The target was a PadR family transcriptional regulator from the Terrabacteria group.

Target sequence: MVLGTARKPVPELSRGVVEHCVLSLVRDEPSYAFEIVRVLGSRGLVTSEGTIYPLLARLRRDGLVSTIWRESDAGPPRRYYRITTAGRQILDTFVADWASFRDAVDALLPAATLNEVQ

Starting binder sequence: MKLFEILKKQKMSPKVSKFLLEDEEEKEFLIWFEKSLKRKNPEKILEGIIDDFVIDGEWDQLLEYENFSEEEAEEILEIYINIVREYIKEN

The two are predicted to dock like this:
Amino acid sequence: MVLGTARKPVPELSRGVVEHCVLSLVRDEPSYAFEIVRVLGSRGLVTSEGTIYPLLARLRRDGLVSTIWRESDAGPPRRYYRITTAGRQILDTFVADWASFRDAVDALLPAATLNEVQ
Amino acid sequence: MKLFEILKKQKMSPKVSKFLLEDEEEKEFLIWFEKSLKRKNPEKILEGIIDDFVIDGEWDQLLEYENFSEEEAEEILEIYINIVREYIKEN
């Protein structure tokens, strides 16, 4: 039972990472929901497209993104998301901590190979 | 006839009315919406309303950001569809 930990970390890690990936996707240029879902899906970061739409609304409610309307080729005007100053601060903190988290995990996973210098 | 004039004729609950007629971001949306109706295929625009709610997340914006009930969000969707249909008939 406890040895099933390899199955558990991926979903929880993905959820926390996905929020910051969304912020990163709208950092430099605004983007719209369908494109965000498509990019995350193409990288295997979402298993249900329906989880991203509520996430975007919550990020907007929390002030981490703002929205603007832009003309669409095929339909009504489309909502684009853009990172806010607060969202950028959250993302920068995550990016700063990501290397430490990655290094901690990598040290455990490749630990046997790291002993060569010894 | 302008899309906003058609909208003002719709029967609306009070919270929906305040949102559709008075919210500044919603007014901007309606301006762009009317531009799209004038420049493109209105029947394709009509089909796109449903897509916005399903695949571009507008349903979740109404529920999570604007704090509408599901019934109010359905009212808003129906109003958008009705005003586009009326716009097509009158233009």
């Amino acid at each position: 039972m406890v040895l099933g930990t390899a199955r558990k970390p991926v979903p929880e890690l993905s959820r926390g990472v996905v929020e910051h990936c969304v912020l990163s996707l709208v950092r430099d240029e605004p983007s719209y929901a369908f494109e965000i879902v498509r990019v995350l899906g193409s990288r295997g970061l979402v298993t249900s497209e329906g989880t991203i739409y509520p996430l975007l609304a919550r990020l907007r409610r929390d002030g981490l993104v703002s929205t603007i309307w832009r003309e669409s080729d095929a339909g009504p005007p489309r909502r684009y998301y853009r990172i806010t100053t607060a969202g950028r601060q959250i993302l920068d903190t995550f990016v700063a901590d990501w290397a430490s988290f990655r290094d901690a995990v990598d040290a455990l996973l490749p630990a046997a190979t790291l002993n060569e210098v010894q | 006839m302008k899309l906003f004039e058609i909208l003002k004729k719709q029967k609306m609950s009070p919270k929906v009315s305040k949102f559709l007629l008075e919210d500044e971001e919603e007014k901007e949306f309606l301006i762009w919406f009317e531009k799209s109706l004038k420049r493109k295929n209105p029947e394709k625009i009509l089909e796109g309303i449903i897509d916005d709610f399903v695949i571009d997340g507008e349903w979740d914006q109404l529920l999570e950001y604007e704090n509408f009930s599901e019934e109010e969000a359905e009212e808003i969707l129906e109003i958008y569809i009705n005003i586009v249909r009326e716009y097509i008939k009158e233009n």

All structures and binding outcomes described here were predicted by computation, not measured.

The first candidate changed the binder's tryptophan 32 to leucine, in helix 3, where the large ring had rested against the target's Glu71 and Pro77. The predicted effect was stronger binding, and this became the template, the best design so far and the basis for further replacements. Leucine kept Pro77 and reached the target's Trp69 and Arg70, while the binder's Lys35 took over from Lys40 in a salt bridge to target Glu71. The smaller hydrophobic side chain probably fitted this surface more easily.

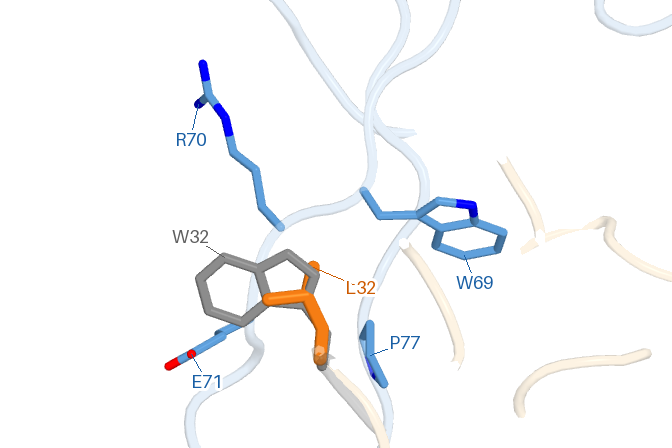
Tryptophan 32 to leucine, with the old side chain in gray, the new one in orange, and target Trp69, Arg70, Glu71 and Pro77 in blue. Throughout, dashed lines are the polar contacts of just the one model drawn; the text follows the consensus of the predictions, so the two can differ.

In helix 5 came tyrosine 65 to phenylalanine, at a ring lying against the target's Arg60 and Arg61. Predicted binding stayed put, and so did the template. Phenylalanine touched both arginines too, suggesting that the hydroxyl contributed little.

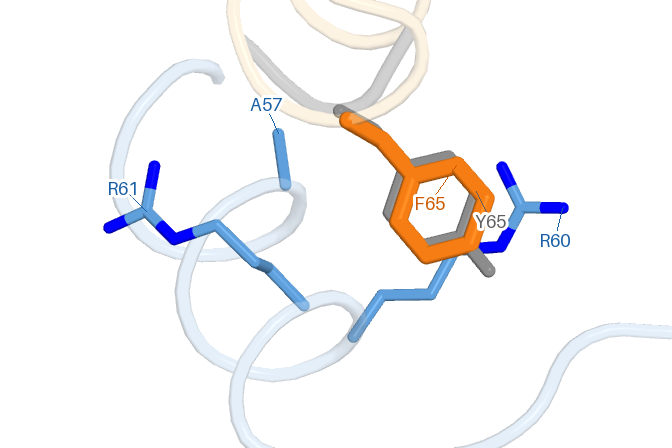
Tyrosine 65 to phenylalanine, beside target Ala57, Arg60 and Arg61.

Back in helix 3, leucine 32 to glycine removed the side chain that met the target's Trp69, Arg70 and Pro77. Computed affinity showed a steep decline from the template, and leucine stayed. No reliable bound arrangement emerged, so there were no new contacts to read. Glycine presumably gave up the packing and may also have loosened the helix.

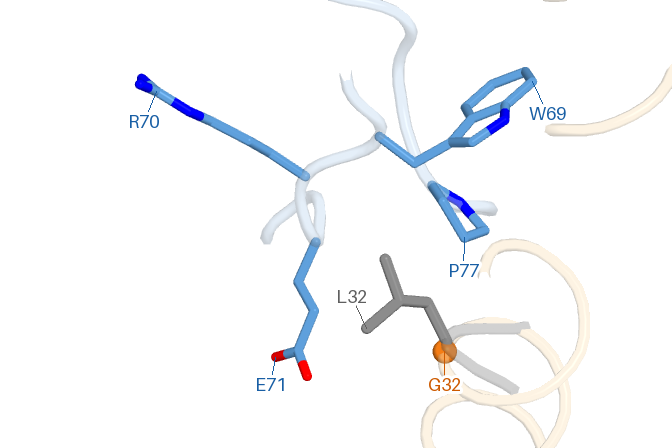
Leucine 32 to glycine, laid onto the template's pose near target Trp69, Arg70, Glu71 and Pro77.

Aspartate 56 to histidine altered a helix 4 residue that formed a salt bridge with the target's Arg78. With this replacement, modelled affinity stayed about where it was, and the template was kept. Histidine leaned on target Phe34 instead, and binder Glu64 gained a salt bridge to target Arg61. A negative charge at position 56 seemed dispensable, perhaps because the new contacts compensated.

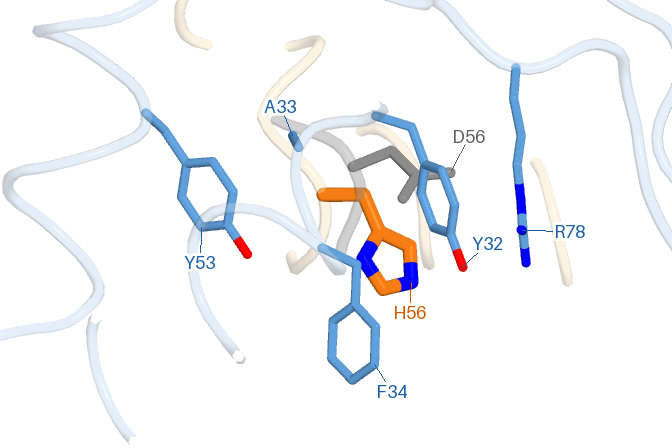
Aspartate 56 to histidine, among target Tyr32, Ala33, Phe34, Tyr53 and Arg78.

Glutamate 58 to glutamine neutralized a helix 5 side chain that touched the target's Trp69 and paired with its Arg79. This candidate roughly paralleled the template in predicted binding and was set aside. Glutamine held on to Trp69 but lost Arg79, so that salt bridge apparently added little net strength.

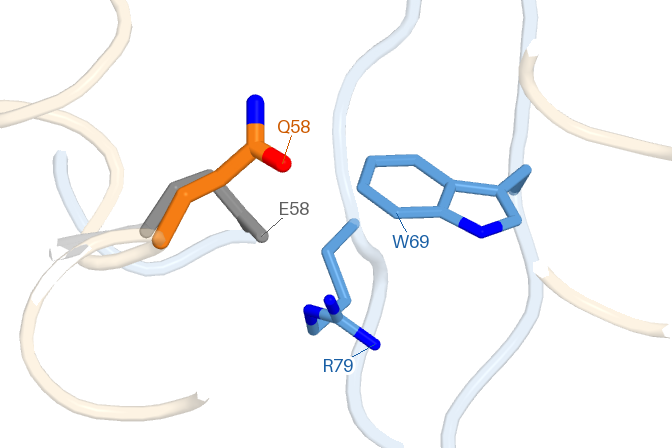
Glutamate 58 to glutamine, with target Trp69 and Arg79.

Next was phenylalanine 33 to leucine, where helix 3 met Pro76 and Pro77 in a target loop. The computed effect was tighter binding, and the replacement was carried forward. Leucine sat against Pro77, the binder's Ile49 reached Pro76, and its Asp56 hydrogen-bonded to the backbone of target Phe34, although some other contacts dropped away. Less bulk here may have let the loop settle between binder helices 3 and 4.

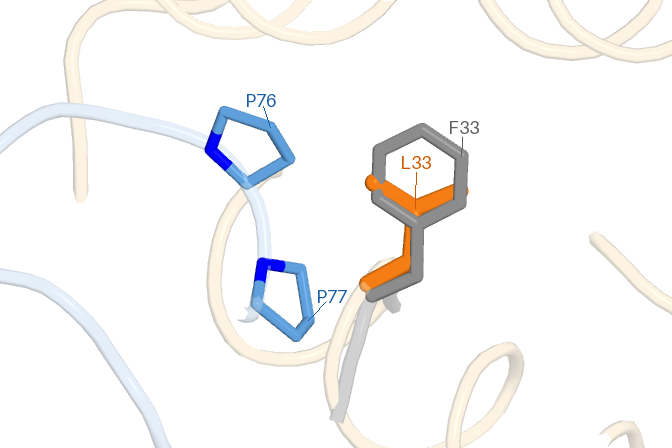
Phenylalanine 33 to leucine, next to target Pro76 and Pro77.

In helix 4, aspartate 52 to leucine replaced a residue that only grazed those same target prolines. Predicted binding went up, making this the new template. Leucine made contact with the target's Pro76 and Arg78, and binder Glu58 regained target Trp69. A nonpolar side chain plausibly suited the proline ring and the arginine's hydrocarbon stem better than a carboxylate, which is costly to remove from water.

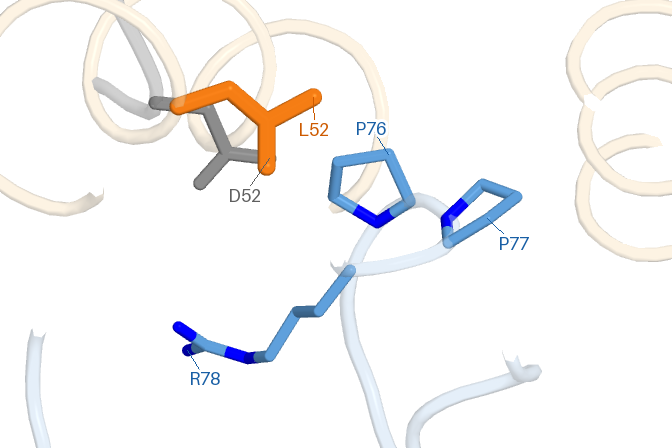
Aspartate 52 to leucine, facing target Pro76, Pro77 and Arg78.

Glutamate 28 to tyrosine put a ring at a helix 3 position that had no lasting contact with the target. Computed affinity showed no real departure from the template, which kept its glutamate. Tyrosine did reach the target's Trp69, but the contact may have been too peripheral to matter.

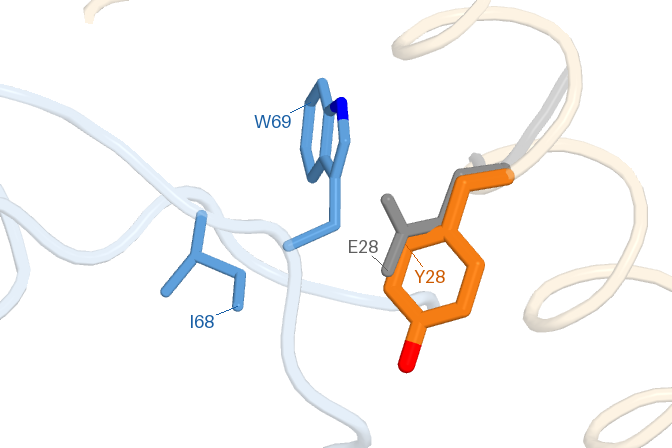
Glutamate 28 to tyrosine, near target Ile68 and Trp69.

One residue along, phenylalanine 29 to glutamate exchanged a ring that lay against the target's Trp69 and Pro77 for an acid. With this replacement, predicted affinity fell sharply, and the candidate was dropped. The binder could no longer be placed on the target with confidence. The likely cause was the loss of aromatic packing, compounded by a charge in a nonpolar spot.

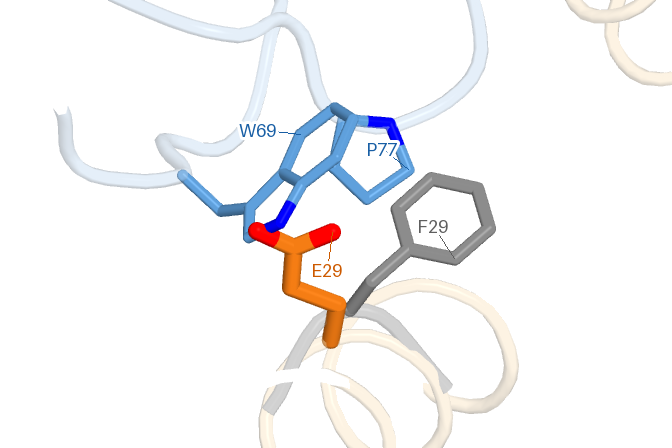
Phenylalanine 29 to glutamate, superimposed on the template's pose with target Trp69 and Pro77.

Glutamate 28 to threonine returned to the neighboring binder position, which had no stable partner on the target. In modelled binding, this candidate ran about level with the template and was not adopted. Threonine merely brushed target Trp69. Since an acid, an aromatic and a small polar residue all fared alike, position 28 appeared tolerant.

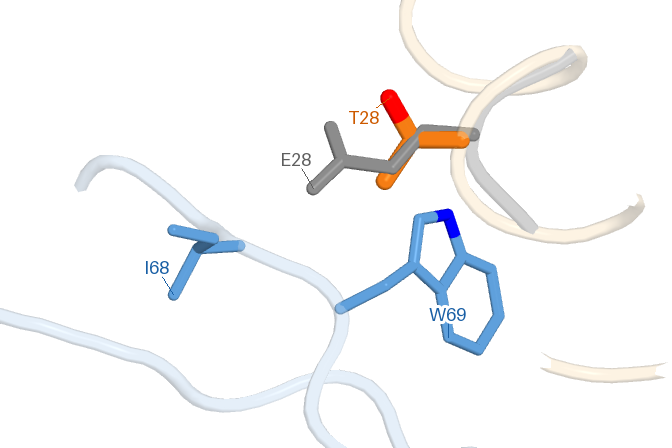
Glutamate 28 to threonine, alongside target Ile68 and Trp69.

Isoleucine 45 to leucine shifted the branch point of a helix 4 side chain resting on the target's Gly75 and Pro76. Binding was expected to be neither stronger nor weaker, so the template stood. Leucine kept both contacts, although binder Lys40 let go of target Ser72 and Asp73. Either shape seemed able to cover this part of the loop.

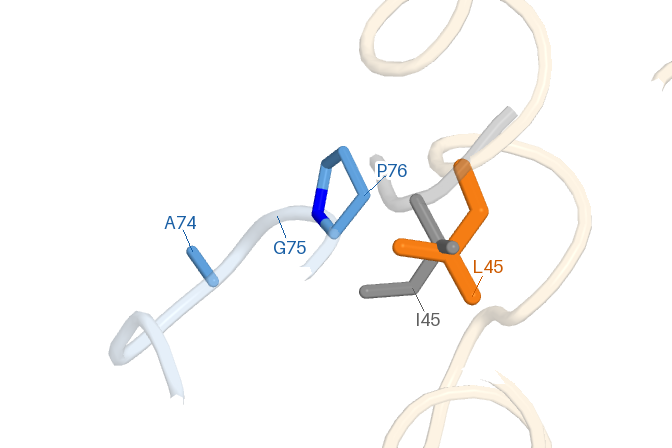
Isoleucine 45 to leucine, by target Ala74, Gly75 and Pro76.

Aspartate 56 to alanine shortened a helix 4 residue that, in this template, hydrogen-bonded to the backbone of target Phe34. Predicted binding went down, and aspartate was retained. Alanine lost that bond and only skimmed the target's Ala33 and Tyr53. The binder's Leu52 and Ile55 also parted from target Arg78 and Phe34, respectively. Given that histidine had been tolerated earlier, the position probably needed enough reach to engage Phe34, with or without a charge.

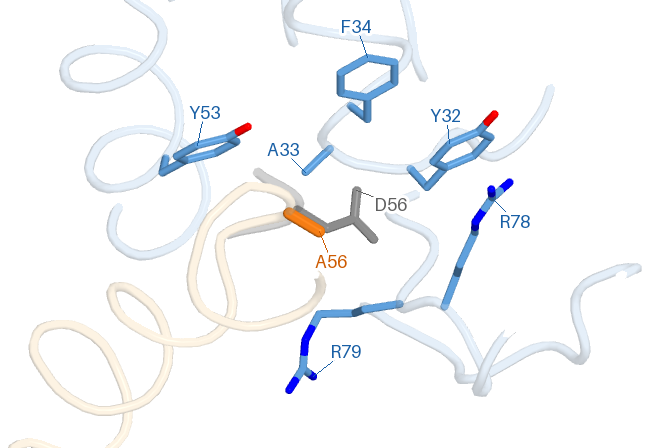
Aspartate 56 to alanine, with target residues including Ala33, Phe34, Tyr53 and Arg78.

Tyrosine 65 to tryptophan enlarged the helix 5 ring that lay on the target's Arg60 and Arg61. Computed affinity declined from that of the template, which stayed unchanged. Tryptophan touched the same arginines, so the contacts did not explain the result. As phenylalanine had been accepted, a single ring may simply have fitted better.

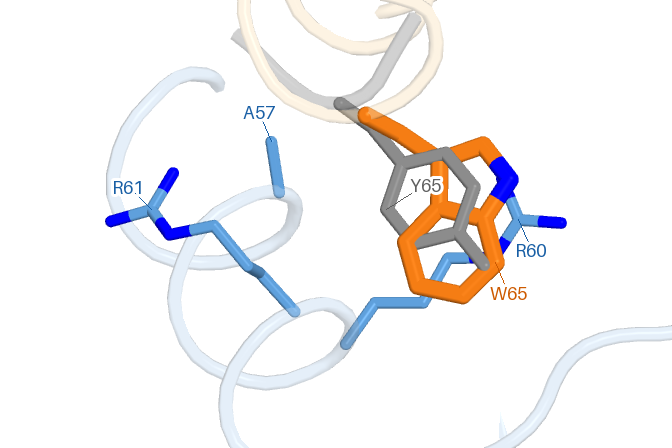
Tyrosine 65 to tryptophan, opposite target Ala57, Arg60 and Arg61.

Leucine 33 to tryptophan added bulk in helix 3, where leucine by now touched both Pro76 and Pro77 of the target. With this replacement, modelled affinity fell, and leucine remained. Tryptophan met both prolines, and the binder's Ser36 and Lys40 gained hydrogen bonds to the target loop's backbone. However, binder Ile45 and Ile49 lost target Pro76, and binder Leu52 lost target Arg78. Leucine had now outranked two aromatics here, suggesting that large rings crowded the loop away from helix 4.

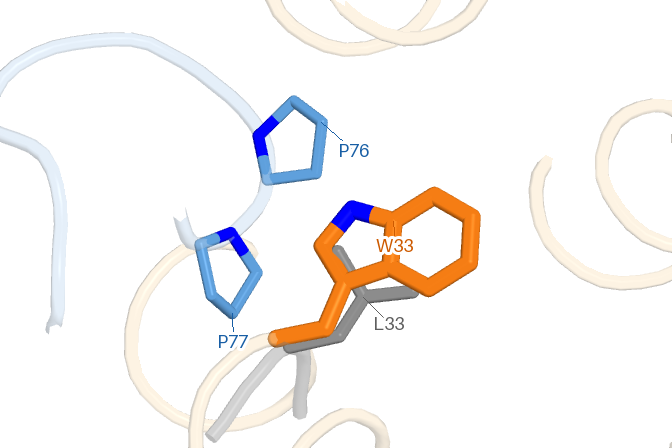
Leucine 33 to tryptophan, against target Pro76 and Pro77.

Isoleucine 55 to valine trimmed a helix 4 residue that touched target Phe34 and hydrogen-bonded through its own backbone to target Tyr53. This candidate's predicted binding roughly matched the template's, and it was not taken forward. Valine lost Phe34 but kept the hydrogen bond, so the extra carbon seemed to count for little.

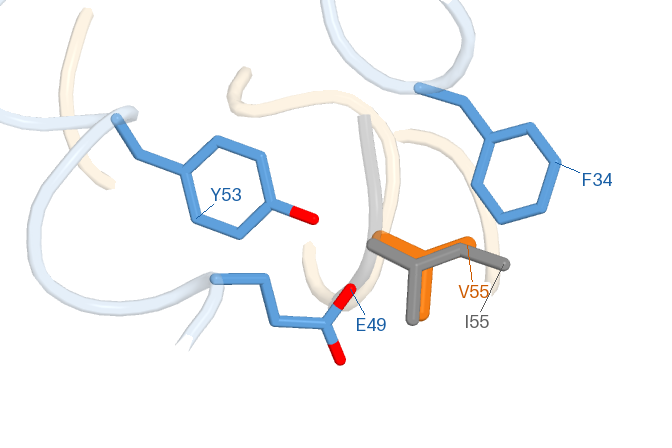
Isoleucine 55 to valine, with target Phe34, Glu49 and Tyr53.

Phenylalanine 29 to tyrosine added a hydroxyl to the helix 3 ring nestled against the target's Trp69 and Pro77. The predicted effect on binding was negligible, and phenylalanine stayed. Tyrosine preserved both contacts and added a hydrogen bond to the Pro77 backbone, while binder Lys40 lost touch with target Asp73. Set beside the glutamate result, this pointed to the ring as the important feature.

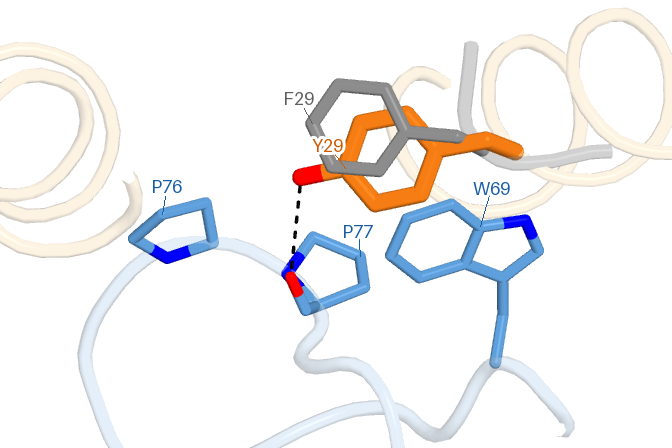
Phenylalanine 29 to tyrosine, beside target Trp69, Pro76 and Pro77.

The best design overall carried tryptophan 32 to leucine, phenylalanine 33 to leucine and aspartate 52 to leucine. It ranked far above the starting binder in predicted binding, and its interface was modelled with confidence.

Final binder sequence: MKLFEILKKQKMSPKVSKFLLEDEEEKEFLILLEKSLKRKNPEKILEGIIDLFVIDGEWDQLLEYENFSEEEAEEILEIYINIVREYIKEN

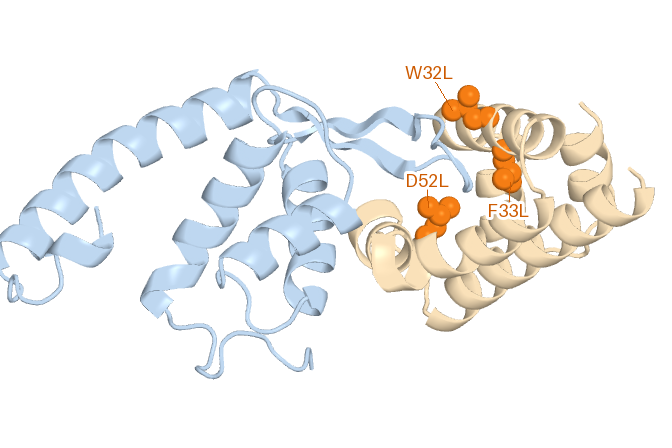
The whole final complex, with the target in pale blue, the binder in pale orange and the side chains that differ from the start as orange spheres.

So what did this target want from a binder? Above all, the predictions favored well-fitted hydrophobic packing around its Trp69, Pro76 and Pro77. On the binder, that meant phenylalanine or tyrosine at 29, leucines at 32, 33 and 52, and a branched aliphatic residue at 45, with Ile49 alongside. They also favored a side chain at 56 able to reach target Phe34, and a single aromatic ring at 65 against target Arg60 and Arg61.

Polar contacts completed the modelled interface, although these were not tested individually: binder Glu25 paired with target Arg60 and Arg79, binder Lys35 and Arg39 paired with target Glu71, and binder Gln61 hydrogen-bonded to target Arg60 and Tyr81. Binder position 28 accepted varied chemistry, and 55 and 58 accepted conservative replacements. The choices to avoid, by these predictions, were an acid at 29, glycine at 32, alanine at 56, aspartate in place of leucine at 52, and excess bulk, whether an aromatic at 33 or tryptophan at 32 or 65.